Mutating an antibody Fv against a Paenibacillus YueH family protein

The target is a YueH family protein from Paenibacillus, or possibly one domain of it: MLDKPIYVRMALEMLQVNSFESLKDFGSIPVYFANDPYNMLCMIGIPDWRWSYLYSYSRPEEEEGKRLLEALSDRGGPLAVERAEKLAHEISDYMIRFTTTKLKKDY

The starting Fv, numbered sequentially along its heavy (H:) and light (L:) chains, is: VH: EVQLLESGGGLVQPGGSLRLSCAASGFTSDFDAYSWVRQAPGKGLEWVSAILGSAGITYYADSVKGRFTISRDNSKNTLYLQMNSLRAEDTAVYYCAKLKSFTRIIEFWGQGTLVTVSS VL: DIQMTQSPSSLSASVGDRVTITCRASQSIINQLNWYQQKPGKAPKLLIYAASSLQSGVPSRFSGSGSGTDFTLTISSLQPEDFATYYCQQGYEYPLTFGQGTKVEIK

The predicted pose of the binder on its target:
């Protein structure tokens, strides 16, 4: 473990970073995706806003998309509802196309 | 149960325009995604356009880009397809479709409305 | 764009037969494959989503399998009401695309 080639390489493969059209007005806001395949989760983080969400691959995509939208907008979320809705759709598409592939392939 | 009812189809000359409407009822939400799918007589299904959520992210098939516009009126739970510069190959039954939210799964279909483009 | 190829284009079978229909995607779509049934003069109806999930109200004789590029719809014991055309559709990316359809005829 303290020999880091395998652990560091695994962490880099499980960490993805993207930016989204709905956030371009805020400048360069990175959104981080850290897969936890053992728990069927992906941690989604926006460190600039001290915001995070645990995305579950175990729930139906429709249910998880609605939960993500609530976390982005409701009860002190970082975004107004219209922008939160756009980002939730963008993130849900990203999760389906780019993060699910790694988990579904191994699972 | 969700119900979708299309209207506005008919006969139109090439180069003409039509506006299709789709009234949605039942279990609907602001997060709903909708699509238009068409089927030419005796042919298969062709996806046309989608609109995601009340904020309105839109997508179009290449064959209709620049000619068709999808929109929605959330206060009336109504989806629209404005079709301009119509061509003979646009002749089809047009289905209104509701997607499972945040997915690309077509969960509910309307009955369809026929658009005929001919001289 | 992702091309979807179904086979066969048509088939005839007797009541009680096991029927299989295949669908191939031009690139991996992971599990983002849906199946629809369309009876003559009617709108399509969702049967299977996410490759293998059975839509509510659909008889259990319908099942789906596959991942990546190759998918199968199976009717375990064909019934007279299963006379229809079946379409696969990828939901991996826009534009959404359908297979050309498979017509199932009952003898």
């Amino acid at each position: 473990m303290l020999d880091k080639p395998i652990y560091v390489r695994m962490a880099l493969e499980m960490l993805q970073v993207n930016s989204f059209e709905s956030l371009k007005d805020f400048g360069s806001i990175p959104v981080y995706f850290a897969n936890d395949p053992y728990n069927m989760l992906c941690m989604i983080g926006i460190p600039d806003w001290r915001w995070s969400y645990l995305y579950s691959y175990s729930r139906p995509e429709e249910e998880e998309g609605k939960r993500l939208l609530e976390a982005l907008s409701d009860r002190g979320g970082p975004l107004a509802v219209e922008r939160a809705e756009k980002l939730a759709h963008e993130i849900s598409d990203y999760m389906i196309r780019f993060t699910t592939t790694k988990l579904k392939k191994d699972y | 149960e969700v119900q979708l009812l299309e209207s506005g189809g008919g006969l139109v000359q090439p180069g003409g325009s039509l506006r299709l409407s789709c009234a949605a009822s039942g279990f609907t939400s602001d997060f709903d995604a909708y699509s238009w799918v068409r089927q030419a007589p005796g042919k298969g299904l062709e996806w046309v356009s989608a609109i995601l959520g009340s904020a309105g992210i839109t997508y179009y098939a290449d064959s209709v880009k620049g000619r068709f516009t999808i929109s929605r009126d959330n206060s009336k739970n109504t989806l629209y397809l404005q079709m301009n510069s119509l061509r003979a190959e646009d002749t089809a039954v047009y289905y209104c479709a509701k997607l499972k939210s945040f997915t690309r799964i077509i969960e509910f279909w309307g009955q369809g409305t026929l658009v005929t483009v001919s001289s | 764009d992702i091309q979807m190829t179904q086979s066969p284009s048509s088939l005839s079978a007797s009541v009680g037969d096991r029927v299989t229909i295949t669908c191939r995607a031009s690139q991996s779509i992971i599990n983002q494959l849906n199946w629809y049934q369309q009876k003559p003069g009617k709108a399509p109806k969702l049967l299977i989503y996410a490759a293998s999930s059975l839509q509510s109200g659909v008889p259990s004789r319908f099942s789906g399998s596959g991942s990546g590029t190759d998918f199968t719809l199976t009717i375990s014991s064909l019934q007279p009401e299963d006379f229809a055309t079946y379409y696969c559709q990828q939901g991996y990316e826009y534009p959404l695309t359908f297979g050309q359809g498979t017509k199932v005829e009952i003898k």

All structures and effects described here come from prediction, and no binding was measured.

The first variant, H:F31L + H:S54H, ranks lower than the starting design. In that parent, H:Phe31 in CDR-H1 rests against the target's Leu69, while H:Ser54 in CDR-H2 hydrogen bonds to the target's Glu85 through both backbone and side chain. The variant cannot be placed reliably on the target. Leucine offers less hydrophobic surface and histidine may be too bulky to replace the hydroxyl, but either mutation could be responsible.

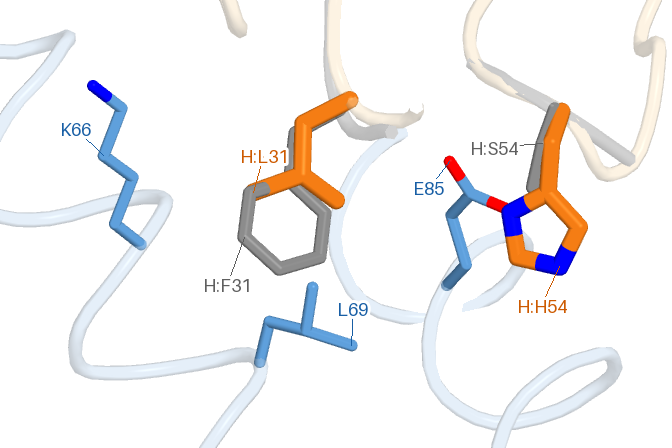
H:F31L + H:S54H near target Lys66, Leu69 and Glu85, with old side chains in gray, new ones in orange and target residues in blue. Throughout, dashed lines are the polar contacts of just the one model drawn; the text follows the consensus of the predictions, so the two can differ.

With H:F102W, the predicted effect is strongly negative. H:Phe102 in CDR-H3 nestles among the target's helical residues Gly65, Lys66, Leu69, Ala88, His89 and Ser92. With tryptophan there, no dependable binding mode emerges. Small residues such as glycine and alanine can leave a hollow on a helical surface, and this one probably fits a phenyl ring but not the larger indole.

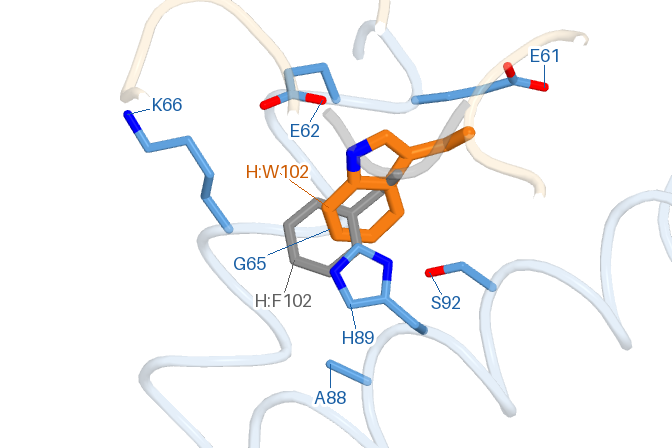
H:F102W among target Glu62, Gly65, Lys66, Ala88, His89 and Ser92.

L:Q32R is predicted to be advantageous. In CDR-L1, L:Gln32 hydrogen bonds to target Glu61 and touches target Ile96. Arginine turns the Glu61 contact into a salt bridge, stays against Ile96, and adds hydrogen bonds to the Ile96 backbone and target Thr100. Its long stem and charged tip seem well suited to a spot where a hydrophobic residue adjoins an acidic one. Elsewhere, H:Ile57 gains contact with target Glu90, and H:Arg104 with Ile96. This variant becomes the parent.

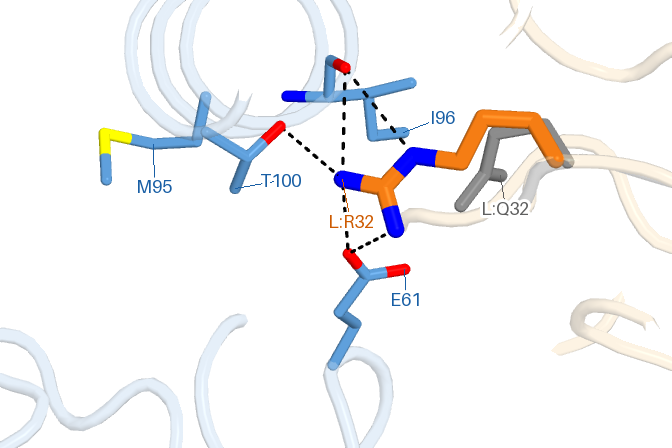
L:Q32R with target Glu61, Met95, Ile96 and Thr100.

H:G56S ranks lower than the new parent. Neither glycine nor serine makes a lasting target contact at this CDR-H2 position, yet its neighbours suffer: H:Ala55 loses target Glu82 and H:Ile57 loses target Glu90. Glycine permits backbone angles that other residues disfavor, so the mutation may subtly reshape the loop. It is not kept.

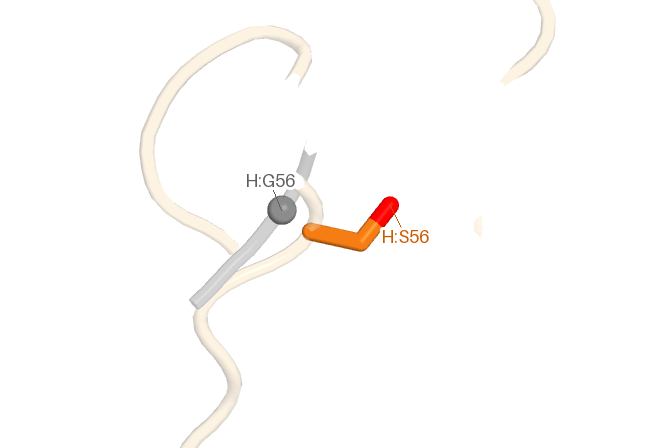
H:G56S, with no target residue close enough to be drawn.

With L:E93D, the modelled interface improves. L:Glu93 in CDR-L3 lies against target Arg97 and forms a salt bridge with it, whereas the shorter aspartate only grazes that residue. H:Ile57 also loses target Glu90, and L:Ile30 loses target Thr100. These contacts do not explain the gain, although they suggest that the salt bridge is dispensable. The parent now carries L:Q32R + L:E93D.

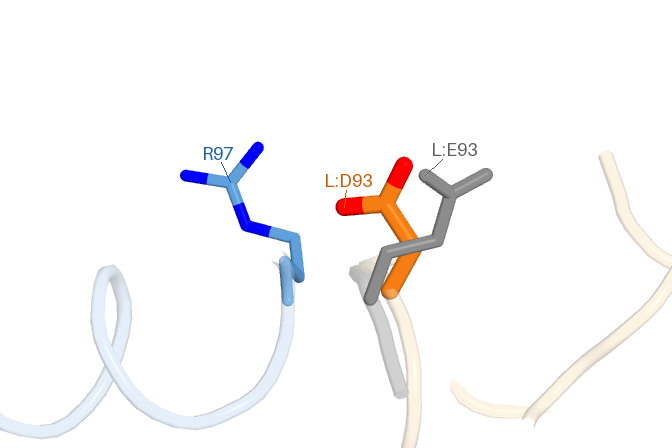
L:E93D beside target Arg97.

H:G56S + H:K100L is predicted to bind better than that parent. In CDR-H3, H:Lys100 only brushes target Glu62, with no salt bridge despite the opposite charges. Leucine settles against Glu62, plausibly using the hydrocarbon part of that side chain, while H:Ser56 makes slight contact with target Glu82.

The Fv also shifts on the target. H:Gly53 gains a backbone hydrogen bond to target Glu85, H:Ser54 meets Glu82 and H:Ile57 meets Glu85, while H:Phe31 gives up contacts with target Lys66, Glu85 and His89. Since H:G56S alone ranks lower in an earlier parent, it is tempting to credit leucine, but H:K100L is not tested alone and the two may cooperate. Both are carried forward.

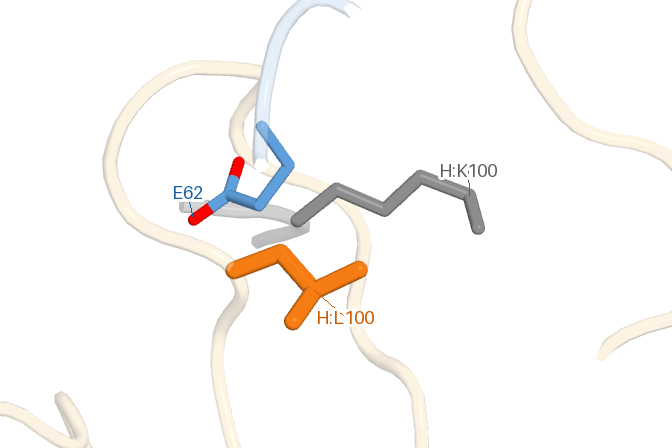
H:K100L beside target Glu62.

H:S101D + L:Y92L is predicted to be severely damaging. H:Ser101 hydrogen bonds to target His89 and, through its backbone, to target Glu62. Aspartate preserves these bonds but brings a negative charge close to Glu62. In CDR-L3, leucine still touches target Arg97 but lacks the backbone-mediated hydrogen bond that L:Tyr92 has with it. CDR-H2 also rearranges, with H:Ala55 taking over contacts to target Glu82 and Glu85 from H:Ser54 and H:Gly53. Charge repulsion is a plausible cause, though it cannot be separated from the loss of tyrosine. The parent is unchanged.

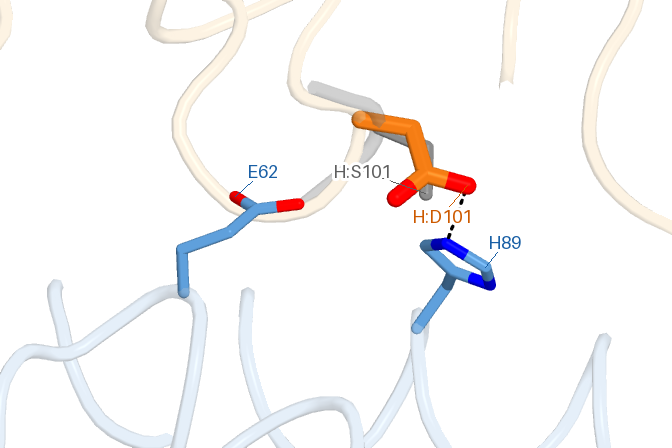
H:S101D with target Glu62 and His89.

L:R32N ranks far lower. The salt bridge to target Glu61 and the contact with target Ile96 both disappear, and asparagine finds no steady partner. The Fv shifts, separating H:Ser54 from target Glu82 and H:Ser101 from its close fit against target His89. Asparagine is neutral and shorter than even the original glutamine, so this position appears to need reach as well as polarity.

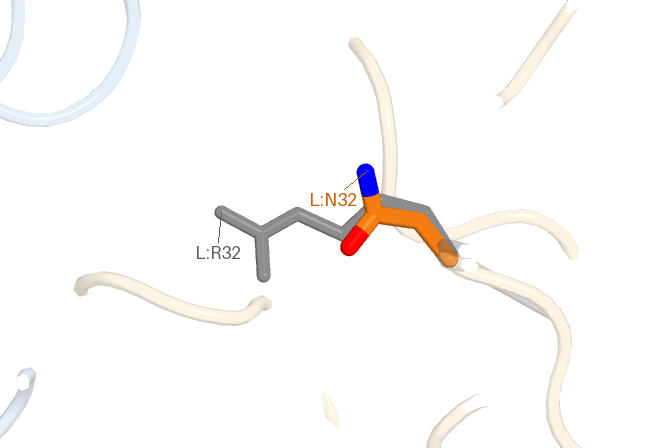
L:R32N, with the old binder laid onto the new pose and no target residue close enough to be drawn.

For H:S101K, the predicted effect is strongly negative. A positive charge might seem a good match for target Glu62, but serine's bonds to Glu62 and target His89 give way to a complex too uncertain to interpret. The likeliest reading is that the space between those residues suits a small side chain and cannot house lysine.

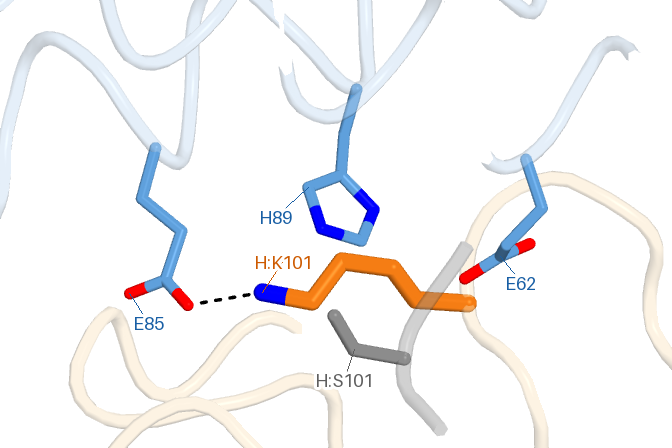
H:S101K near target Glu62, Glu85 and His89.

H:S54R + H:S101K is also predicted to bind much worse than the parent. It replaces both the serine that touches target Glu82 and hydrogen bonds to target Glu85, and the serine that links target Glu62 and His89. Again the Fv has no reliable placement. Because H:S101K is so damaging alone, this says little about arginine at H:54, except that it offers no rescue.

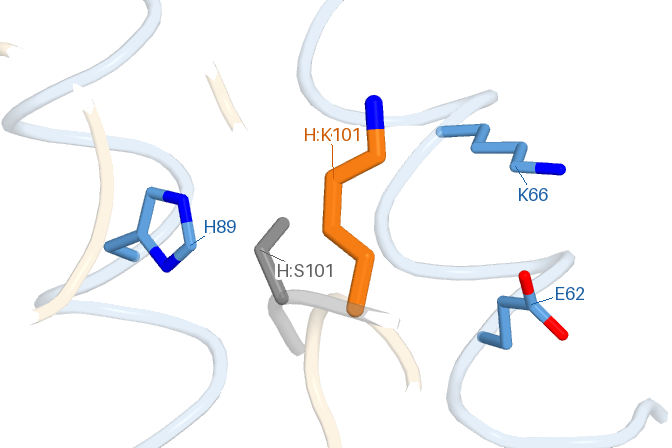
H:S101K in the double variant, near target Glu62, Lys66 and His89.

With H:S101H + H:F102R, the modelled interface deteriorates sharply. In the parent, both residues make backbone hydrogen bonds to target Glu62, and the phenyl ring sits among target Gly65, Lys66, Ala88, His89 and Ser92. No convincing complex is found for the variant. Histidine may crowd the serine's site, and arginine would bring charge into a hollow that accommodates a nonpolar ring. Their separate effects are unknown.

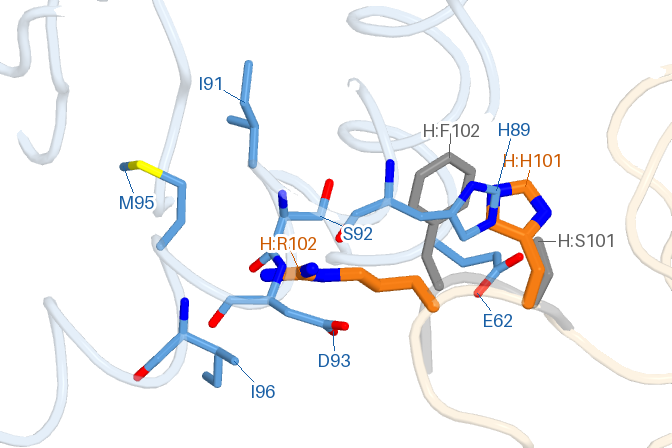
H:S101H + H:F102R laid onto the parent's pose, near target Glu62, His89, Ser92 and Ile96.

H:L52R is predicted to be highly damaging. H:Leu52 in CDR-H2 leans against target His89, and the arginine variant yields no trustworthy pose. Although acidic target residues lie nearby, a compact hydrophobic side chain seems a better partner for the histidine ring than a long, charged one.

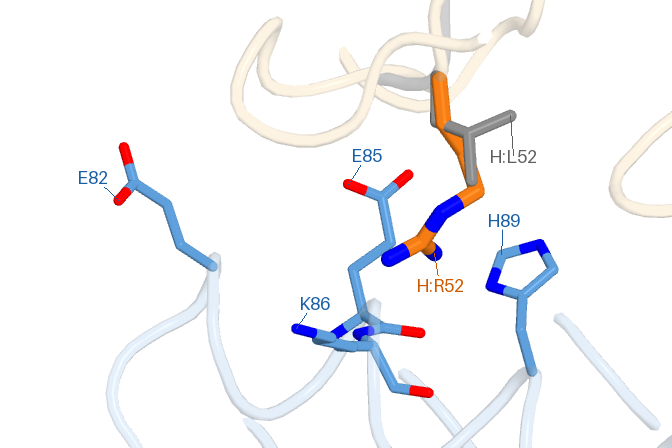
H:L52R laid onto the parent's pose, near target Glu82, Glu85, Lys86 and His89.

L:R32H + L:D93S ranks far below the parent. Histidine still touches target Ile96, but makes only a hydrogen bond to target Glu61 in place of the salt bridge. Serine loses aspartate's faint contact with target Arg97. H:Gly53, H:Ser54 and H:Ile57 also lose contacts with target Glu82 or Glu85, while H:Phe31 gains Glu85 and L:Tyr92 gains Ile96. The result fits the preference for arginine over glutamine and asparagine at L:32, although L:D93S may contribute.

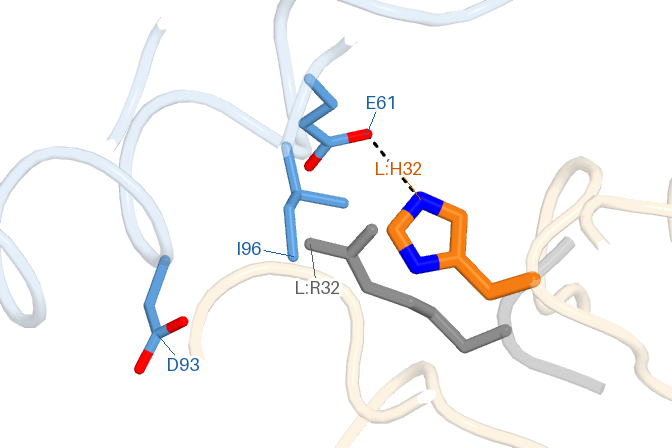
L:R32H with target Glu61, Asp93 and Ile96.

H:G53N + H:R104G is predicted to bind far worse. H:Gly53 has a backbone hydrogen bond to target Glu85, and H:Arg104 in CDR-H3 forms a salt bridge with target Asp93. The variant's position on the target is unresolved. Glycine at H:104 necessarily removes the charge pair and may loosen the loop, while asparagine could crowd the approach to Glu85. Neither mutation can be singled out.

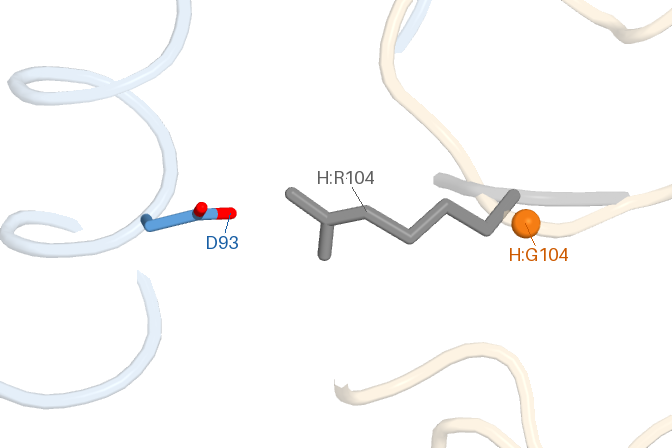
H:R104G laid onto the parent's pose, beside target Asp93.

With H:L100P, the modelled interface deteriorates greatly. Leucine lies against target Glu62, which proline scarcely reaches. Proline also restricts the backbone just ahead of H:Ser101 and H:Phe102, which may disturb their fit. The changes spread to CDR-H2, where H:Gly53, H:Ser54 and H:Ile57 lose contacts with target Glu82 or Glu85. New contacts from H:Phe31 and H:Ser56 to Glu85, and from H:Ile57 to target His89, evidently do not compensate.

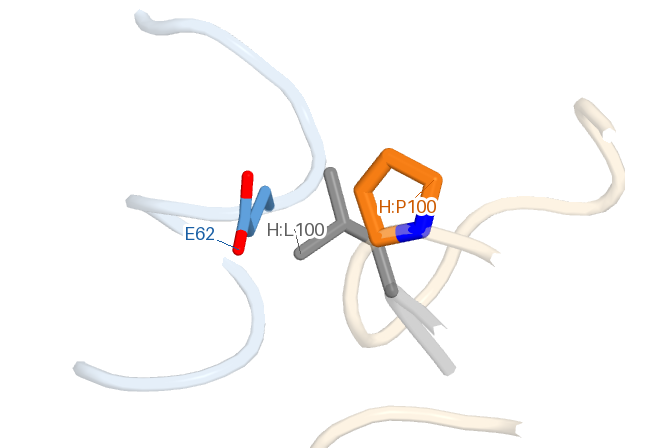
H:L100P beside target Glu62.

The best design is therefore H:G56S + H:K100L + L:Q32R + L:E93D, which ranks far higher than the start and has a confidently predicted interface: VH: EVQLLESGGGLVQPGGSLRLSCAASGFTSDFDAYSWVRQAPGKGLEWVSAILGSASITYYADSVKGRFTISRDNSKNTLYLQMNSLRAEDTAVYYCAKLLSFTRIIEFWGQGTLVTVSS VL: DIQMTQSPSSLSASVGDRVTITCRASQSIINRLNWYQQKPGKAPKLLIYAASSLQSGVPSRFSGSGSGTDFTLTISSLQPEDFATYYCQQGYDYPLTFGQGTKVEIK

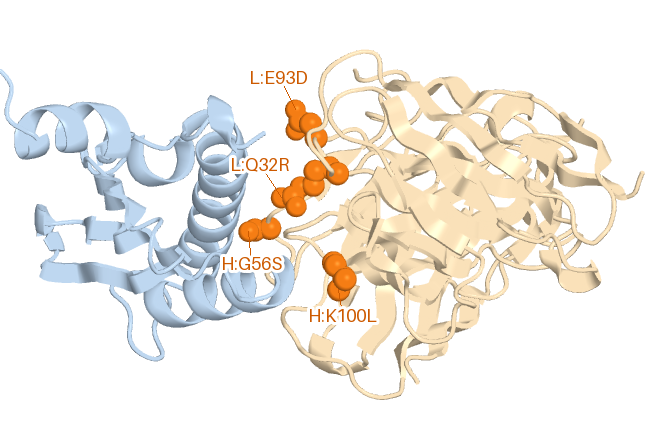
The final complex, with the target in pale blue, the binder in pale orange and side chains that differ from the start as orange spheres.

Against this target, the predictions favor an interface centred on CDR-H3: phenylalanine at H:102 in the hollow around target Gly65 and Ala88, and a small, neutral hydrogen-bonding residue at H:101 between target Glu62 and His89. Around these, the best design has leucine at H:100 against Glu62, H:Thr103 hydrogen bonding to Glu62, and H:Arg104 paired with target Asp93. CDR-H2 appears to need a compact hydrophobic residue at H:52 against His89. Small residues at H:53 and H:54 bond to target Glu85, though these are changed only in combinations, and serine at H:56 is favored only alongside H:Leu100.

In the light chain, the predictions favor a long, positive side chain at L:32 that spans target Glu61 and Ile96. Beside target Arg97, the best design keeps L:Tyr92, and aspartate outranks glutamate at L:93 for reasons the contacts leave open. The predictions disfavor a larger ring at H:102, proline at H:100, a short neutral residue at L:32, and long positive side chains at H:52 or H:101. Despite the many glutamates on this surface, added positive charge seems to help only where it has room to reach a partner.